The target is a HEPN domain-containing protein from Cytophagales.

Target sequence: MSGNVYTYMLLAEECLRDARYLLQNESYRSATVRAYYAYFDAVRALLATKNISSKSHSSIKMLFGEHFVQTGIFERADAKDFHKLFLLRQNSDYDADEEITELDAQDAVETASEFILQVEAYLRQTNFVS

Starting nanobody, numbered sequentially along the chain: DVQLVESGGGLVQPGGSLRLSCAASGFTFSDYTMGWFRQAPGKEREFIGAIFRSGRYAFYAVSEKGRFTISRDNSKNTLYLQMNSLRPEDTAVYYCAALNPNAVRLDEVDYWGQGTLVTVSS

Folding the sequences together gives this model.
């Protein structure tokens, strides 16, 4: 159990480091995509604590809401942030006319950073990570 | 020369309240996510909560802990912890911490305070 949780958190941390590097180098579209995956992998770590997994992005969002937000463990704002990043990632992948601004990328990276730290705090408190 | 100096600790009765302060100097306080940790006798240091650079968002280790509120005043380089409805199990040394600005983990702490003792007892 803790092995899968640890692995997903390691992936989330890698994505966040990449997002920060890309932000520093003014690769705003790519930074946003990496910030989304950092958030996404941290959610996968949370779901792994309950032996839940899925490859579907939509299912992962739904399951996070069901198991961690509706239960009061995480805030509704965390689900809203996840959805916002999901939409930004979709727009950055498929809408070449949509410009991702520096402010958009900064907000995405900060949102993912804050969430990853919250997830680590939860995992430490519930003894999944030391 | 970086310093984080906690104050406001002391003896308080169960059900009481206490406000801790952490005065920061020697670094750009507004660039840091700031956190509170505590260590009870014989136990490992545990995360209480943190507040991001703008002060708009704080997060806490335990959802049932609606008793604690973290705030910061970047103009005074000061971090605060308001503790309400205190219980004997809250007895600990409370530490202020400045996380690395690029931290991806809670253990990436650049600076620690020396701690302030809070004792909750009749």
């Amino acid at each position: 159990m803790s092995g899968n949780v640890y692995t997903y958190m390691l992936l989330a941390e890698e994505c966040l480091r990449d997002a920060r590097y890309l932000l520093q180098n003014e690769s705003y579209r790519s930074a946003t995509v990496r910030a989304y995956y950092a958030y996404f992998d941290a959610v996968r770590a949370l779901l792994a604590t309950k032996n839940i997994s899925s490859k579907s992005h939509s299912s992962i969002k739904m399951l996070f809401g069901e198991h961690f937000v509706q239960t009061g463990i995480f805030e509704r704002a965390d689900a809203k942030d996840f959805h916002k990043l999901f939409l930004l990632r979709q727009n950055s992948d498929y809408d070449a006319d949509e410009e991702i601004t520096e402010l958009d990328a900064q907000d995405a990276v900060e949102t993912a950073s804050e969430f990853i730290l919250q997830v680590e705090a939860y995992l430490r408190q519930t003894n999944f990570v030391s | 020369d970086v310093q984080l100096v906690e104050s406001g600790g002391g003896l308080v009765q169960p059900g009481g309240s206490l406000r801790l302060s952490c005065a920061a100097s020697g670094f750009t306080f507004s660039d840091y996510t700031m956190g509170w940790f505590r260590q009870a006798p014989g136990k490992e240091r545990e995360f209480i909560g943190a507040i991001f650079r703008s002060g708009r968002y704080a997060f806490y280790a335990v959802s049932e802990k609606g008793r604690f509120t973290i705030s910061r005043d970047n103009s005074k380089n000061t971090l605060y912890l308001q503790m309400n409805s205190l219980r004997p199990e809250d007895t600990a040394v409370y530490y202020c911490a400045a996380l690395n600005p690029n931290a991806v983990r809670l253990d990436e702490v650049d600076y620690w305070g020396q701690g302030t003792l809070v004792t909750v007892s009749s």

All structures and outcomes here are computed rather than measured, so real binding may differ.

## Candidate 1: Phe52→His

Phe52→His, in the binder's CDR2, is classed as affinity-neutral in the prediction. Phenylalanine rests against target Glu114, and histidine keeps that contact while adding a hydrogen bond. Binder Lys65 also gains a salt bridge to target Glu75. The added contacts bring no clear benefit, so the starting design remains the template, the best design so far and the basis for the next edit.

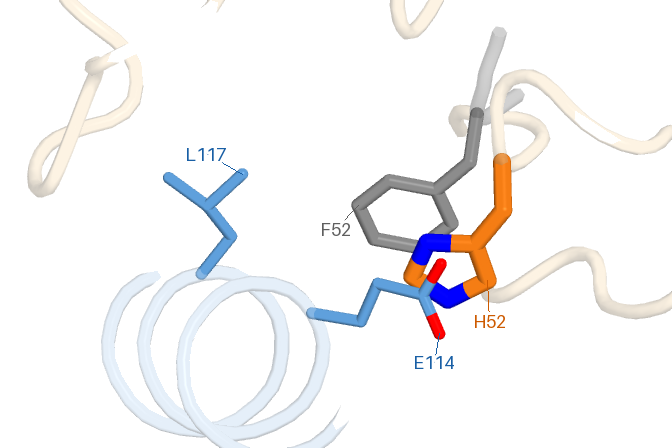
Phe52→His beside target Glu114 and Leu117, with the old side chain gray, the new one orange and target residues blue. These views use one predicted model apiece and draw its polar contacts as dashes; the text counts only contacts that most of the models share.

## Candidate 2: Val104→Ala

For Val104→Ala in CDR3, predicted binding is flat. Valine touches target Glu13, Leu16 and Arg17, whereas alanine reaches only Glu13. Binder Arg105 also loses its salt bridge to target Glu120. These lost contacts appear to contribute little, and the template keeps valine.

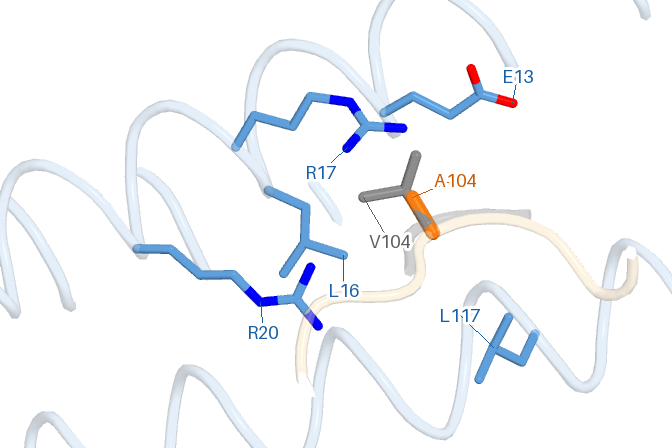
Val104→Ala near target Glu13, Leu16 and Arg17.

## Candidate 3: Arg105→Pro

With Arg105→Pro in CDR3, the modelled grip loosens sharply. Arginine forms salt bridges with target Glu13 and Glu120, while the proline variant cannot be placed reliably on the target. Proline removes the charge, restricts the backbone and lacks an amide hydrogen, so it may distort the loop as well as erase contacts. The edit is dropped.

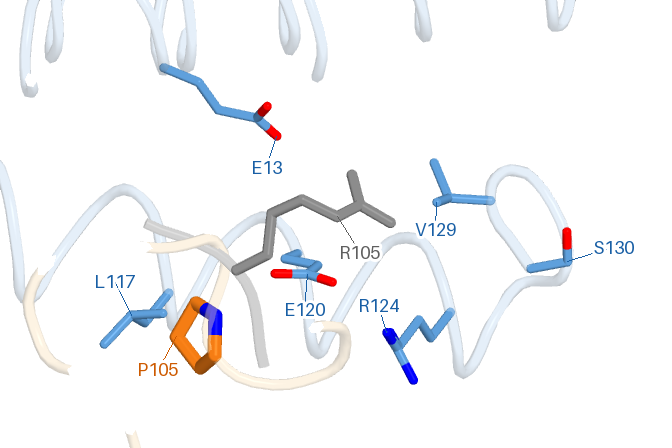
Arg105→Pro laid onto the template's pose, near target Glu13, Glu120 and Arg124.

## Candidate 4: Arg105→Tyr

The binder with Arg105→Tyr is expected to bind about as avidly as the template. Tyrosine still lies against target Glu13 and Glu120, trading the salt bridges for a hydrogen bond to Glu13, while contacts elsewhere shift. This suggests that a large polar side chain can serve here without a positive charge. The template is unchanged.

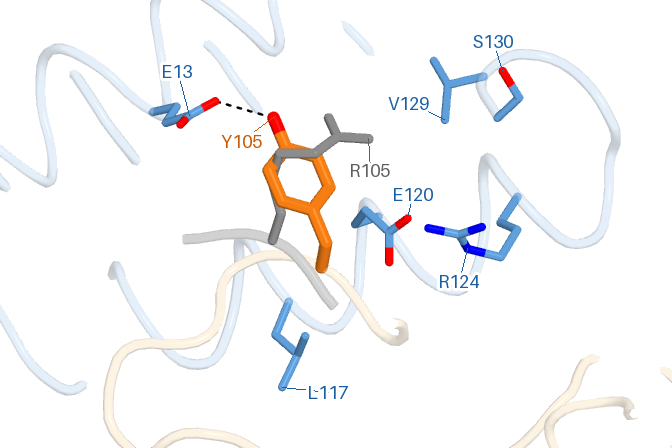
Arg105→Tyr near target Glu13, Glu120 and Arg124.

## Candidate 5: Leu106→Gly

Leu106→Gly in CDR3 is predicted to be strongly affinity-reducing. Leucine nestles against target Glu120, Ala121 and Arg124, and its backbone hydrogen-bonds to Glu120. With glycine, no dependable binding arrangement emerges. Losing the nonpolar side chain and freeing the backbone probably unsettles this part of the loop, and the edit is discarded.

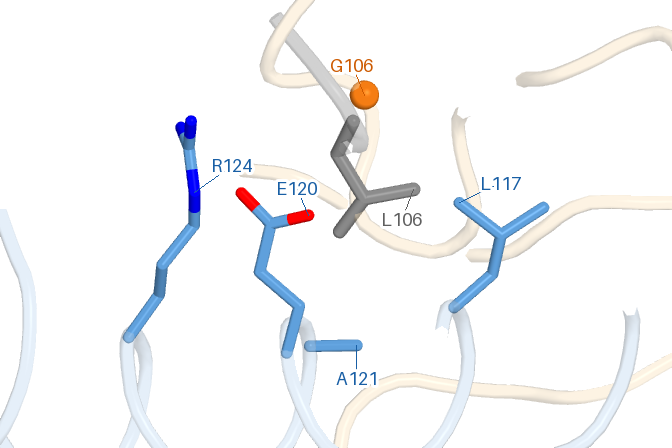
Leu106→Gly laid onto the template's pose, near target Glu120, Ala121 and Arg124.

## Candidate 6: Asp107→Gly

The call for Asp107→Gly in the binder's CDR3 is that computed binding is down. Aspartate forms a salt bridge with target Arg124, although it also sits near the negative Glu120. Glycine makes no lasting contact, and binder Arg105 loses its bridge to Glu120. Either the lost contacts or a more flexible loop could be responsible. The template stays.

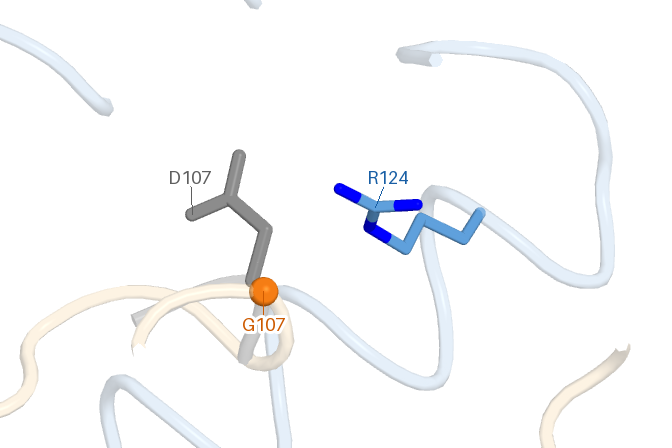
Binder Asp107→Gly beside target Arg124.

## Candidate 7: Ala103→Gln

The predicted grip of the CDR3 variant Ala103→Gln loosens greatly. Alanine hydrogen-bonds to target Arg20 through its backbone, and the variant's position on the target is uncertain. Glutamine has the same backbone groups, so its larger side chain may simply not fit. Alanine is retained.

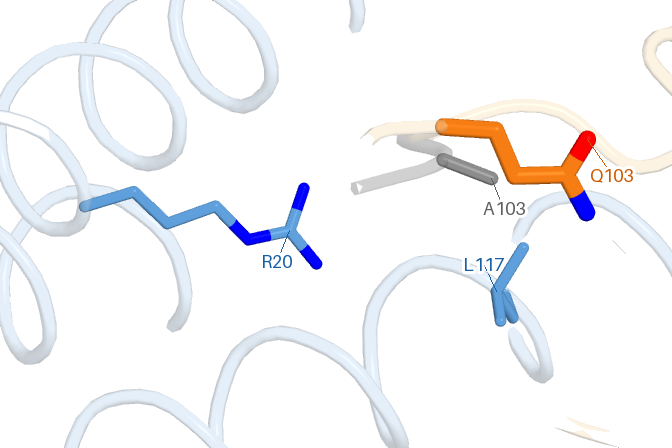
Ala103→Gln near target Arg20 and Leu117.

## Candidate 8: Thr33→Asn

With Thr33→Asn in CDR1, the binder is expected to bind more avidly than the template. Threonine has no stable target contact, and asparagine only grazes target Leu117. Elsewhere, binder Phe52 gains target Gln118, binder Lys65 pairs with target Glu75, and binder Val104 shifts from target Leu16 and Arg17 to Ile116. The benefit may therefore be indirect, through how the loops settle. This candidate becomes the template.

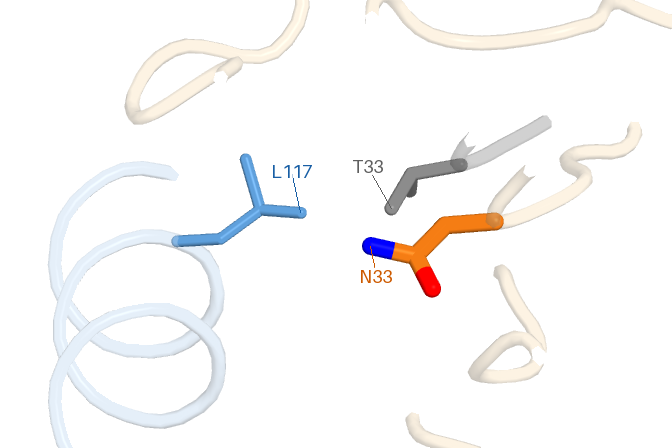
Thr33→Asn beside target Leu117.

## Candidate 9: Leu106→Val

The prediction classes Leu106→Val in CDR3 as affinity-enhancing. Valine keeps the backbone hydrogen bond to target Glu120 but gives up leucine's contact with Ala121, and the bridge from binder Lys65 to target Glu75 disappears. The contacts do not explain the gain, though a compact, branched side chain might steady the loop. The edit is carried forward.

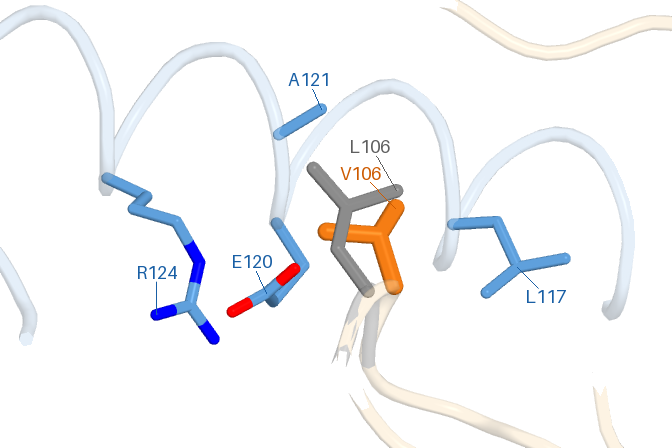
Leu106→Val near target Leu117, Glu120 and Ala121.

## Candidate 10: Asn100→Gly

For Asn100→Gly in CDR3, modelled binding is far down. Neither residue makes a persistent contact with the target, so the interface offers no direct explanation. Asparagine may support the loop's shape in a way that flexible glycine cannot. The template keeps Asn100.

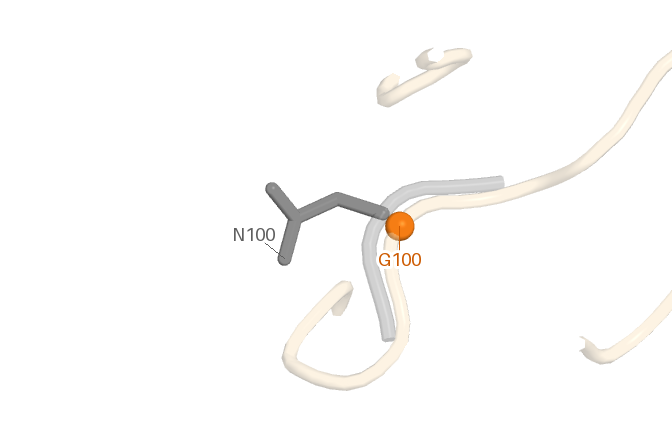
Asn100→Gly, with no target residue close enough to draw.

## Candidate 11: Phe52→Glu

Phe52→Glu in CDR2 loosens the computed grip severely. In the template, the ring lies against target Glu114 and Gln118, whereas the variant finds no convincing placement. Since histidine is tolerated in the starting design, the likely problem is a negative charge facing Glu114, perhaps together with loss of the ring. Phenylalanine stays.

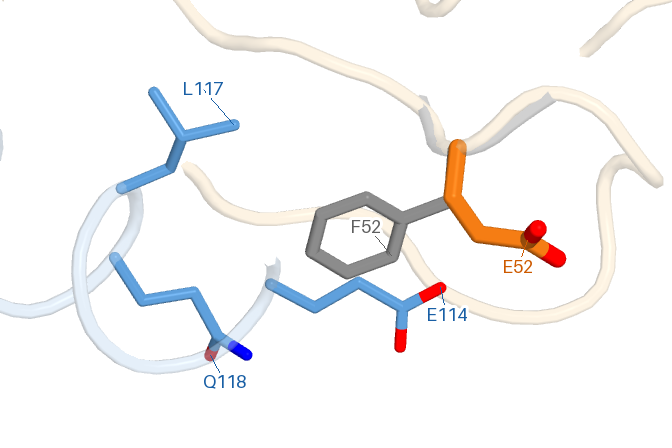
Phe52→Glu laid onto the template's pose, near target Glu114, Leu117 and Gln118.

## Candidate 12: Asp107→Thr

The binder with Asp107→Thr in CDR3 is predicted to bind more avidly than the template. The salt bridge to target Arg124 gives way to a faint touch, while binder Val106 gains contact with target Leu117. That bridge thus seems dispensable. Unlike glycine, threonine may remove the charge while still restraining the backbone. The edit joins the template.

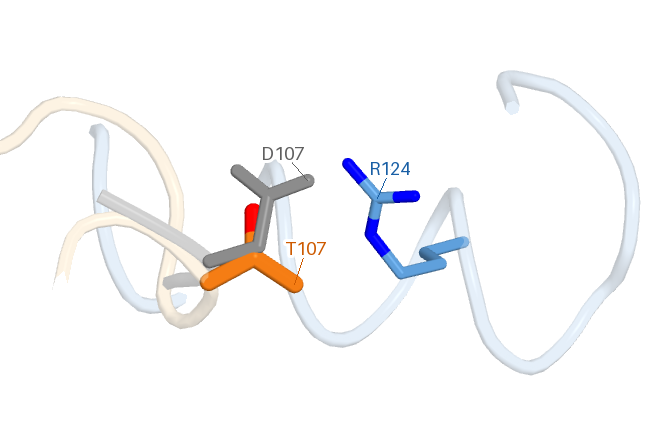
Binder Asp107→Thr beside target Arg124.

## Candidate 13: Thr107→Leu

Thr107→Leu, at the same position, is modelled as strongly affinity-reducing. Threonine only brushes target Arg124, yet with leucine the complex cannot be predicted with confidence. Together with the glycine result, this suggests that the position needs a small polar side chain, possibly for the sake of loop shape. Threonine is kept.

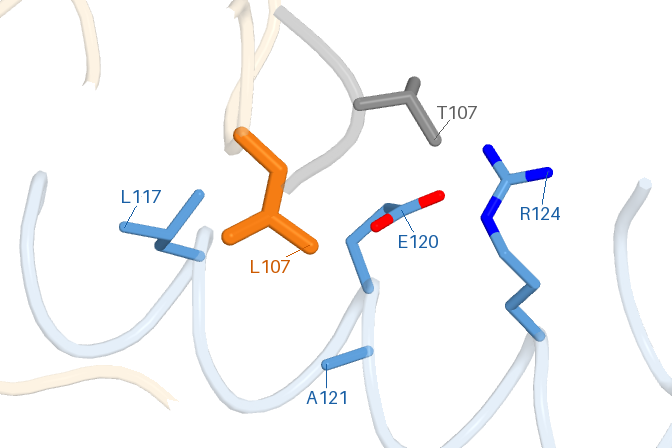
Thr107→Leu laid onto the template's pose, near target Glu120, Ala121 and Arg124.

## Candidate 14: Val106→Asn

The call for Val106→Asn in CDR3 is that predicted binding falls steeply. In the current template, valine touches target Leu117 and Ala121 and keeps its backbone bond to Glu120. The asparagine variant has no well-defined docking. Its polar amide, though similar in size, is probably a poor match for this nonpolar patch. Valine remains.

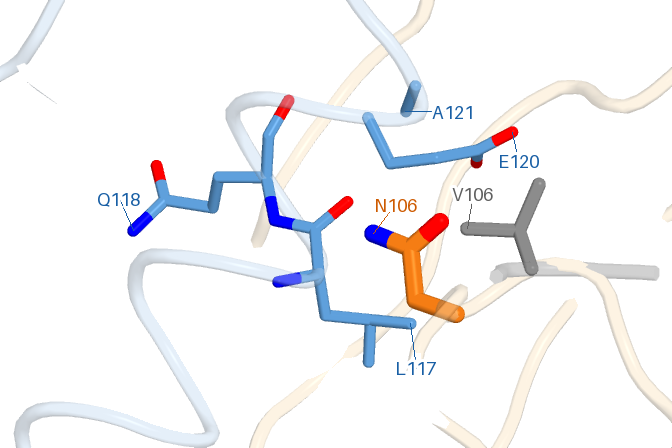
Val106→Asn laid onto the template's pose, near target Leu117, Glu120 and Ala121.

## Candidate 15: Tyr57→Gly

With Tyr57→Gly in CDR2, the modelled grip tightens. In the template, tyrosine lies against target Ala77 and Gln118 and hydrogen-bonds to Asp78 and Gln118. Glycine keeps none of this, but binder Ser54 gains a hydrogen bond to target Glu114. Removing the bulky ring may let CDR2 sit better against the helix. This candidate becomes the template.

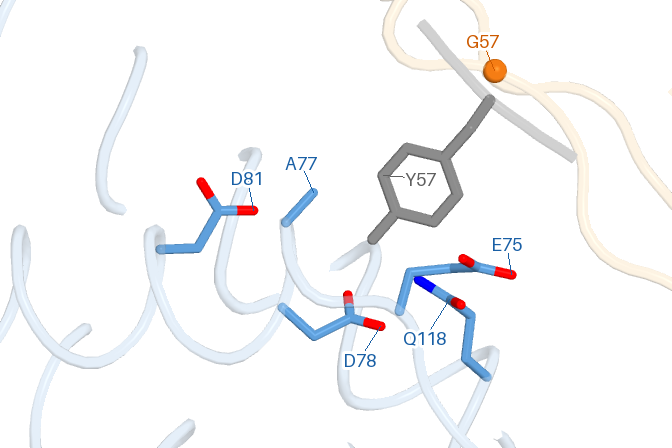
Tyr57→Gly near target Ala77, Asp78 and Gln118.

## Candidate 16: Arg56→Ser

The CDR2 variant Arg56→Ser is expected to bind about as avidly as the template. Arginine forms salt bridges with the target's Asp107 and Glu114 and a hydrogen bond with its Thr111. Serine offers only a hydrogen bond to Glu114. The cost of ordering and desolvating a long, charged side chain may offset arginine's extra contacts. The template is unchanged.

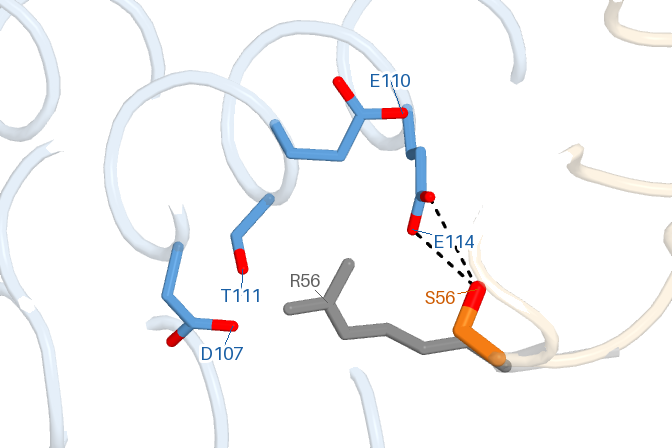
Arg56→Ser near target Asp107, Thr111 and Glu114.

## What the predictions favor

The best design is candidate 15, which carries Thr33→Asn, Tyr57→Gly, Leu106→Val and Asp107→Thr and is predicted to bind far better than the starting nanobody.

Final sequence: DVQLVESGGGLVQPGGSLRLSCAASGFTFSDYNMGWFRQAPGKEREFIGAIFRSGRGAFYAVSEKGRFTISRDNSKNTLYLQMNSLRPEDTAVYYCAALNPNAVRVTEVDYWGQGTLVTVSS

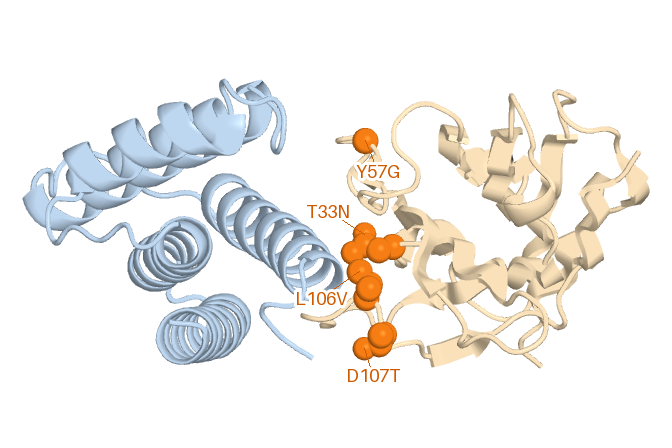
The final complex, with the target pale blue, the binder pale orange and side chains that differ from the start as orange spheres.

The predictions favor a binder that covers the target's helices with CDR2 and CDR3. In CDR2, Phe52 and Phe59 lie across the target stretch from Glu114 to Ala121, while Arg53, Ser54 and Arg56 meet its acidic neighborhood. In CDR3, Asn102 holds target Arg20, and Val104 and Arg105 meet target Glu13. Framework Val62 reaches target Tyr122 and Gln125.

Among the binder positions tested, the preferences are a ring at 52, a small residue at 103, a nonpolar one at 106 (valine over leucine) and a small polar one at 107 (threonine over aspartate). Asparagine at 33 and 100 and glycine at 57 are favored despite little or no direct contact. Position 56 tolerates serine, 104 alanine and 105 tyrosine, so several salt bridges appear optional.

The predictions argue against glutamate at 52, glutamine at 103, proline at 105, asparagine at 106, leucine at 107, and glycine at 100, 106 or 107. Preserving the shape of CDR3 seems to matter more against this target than adding contacts.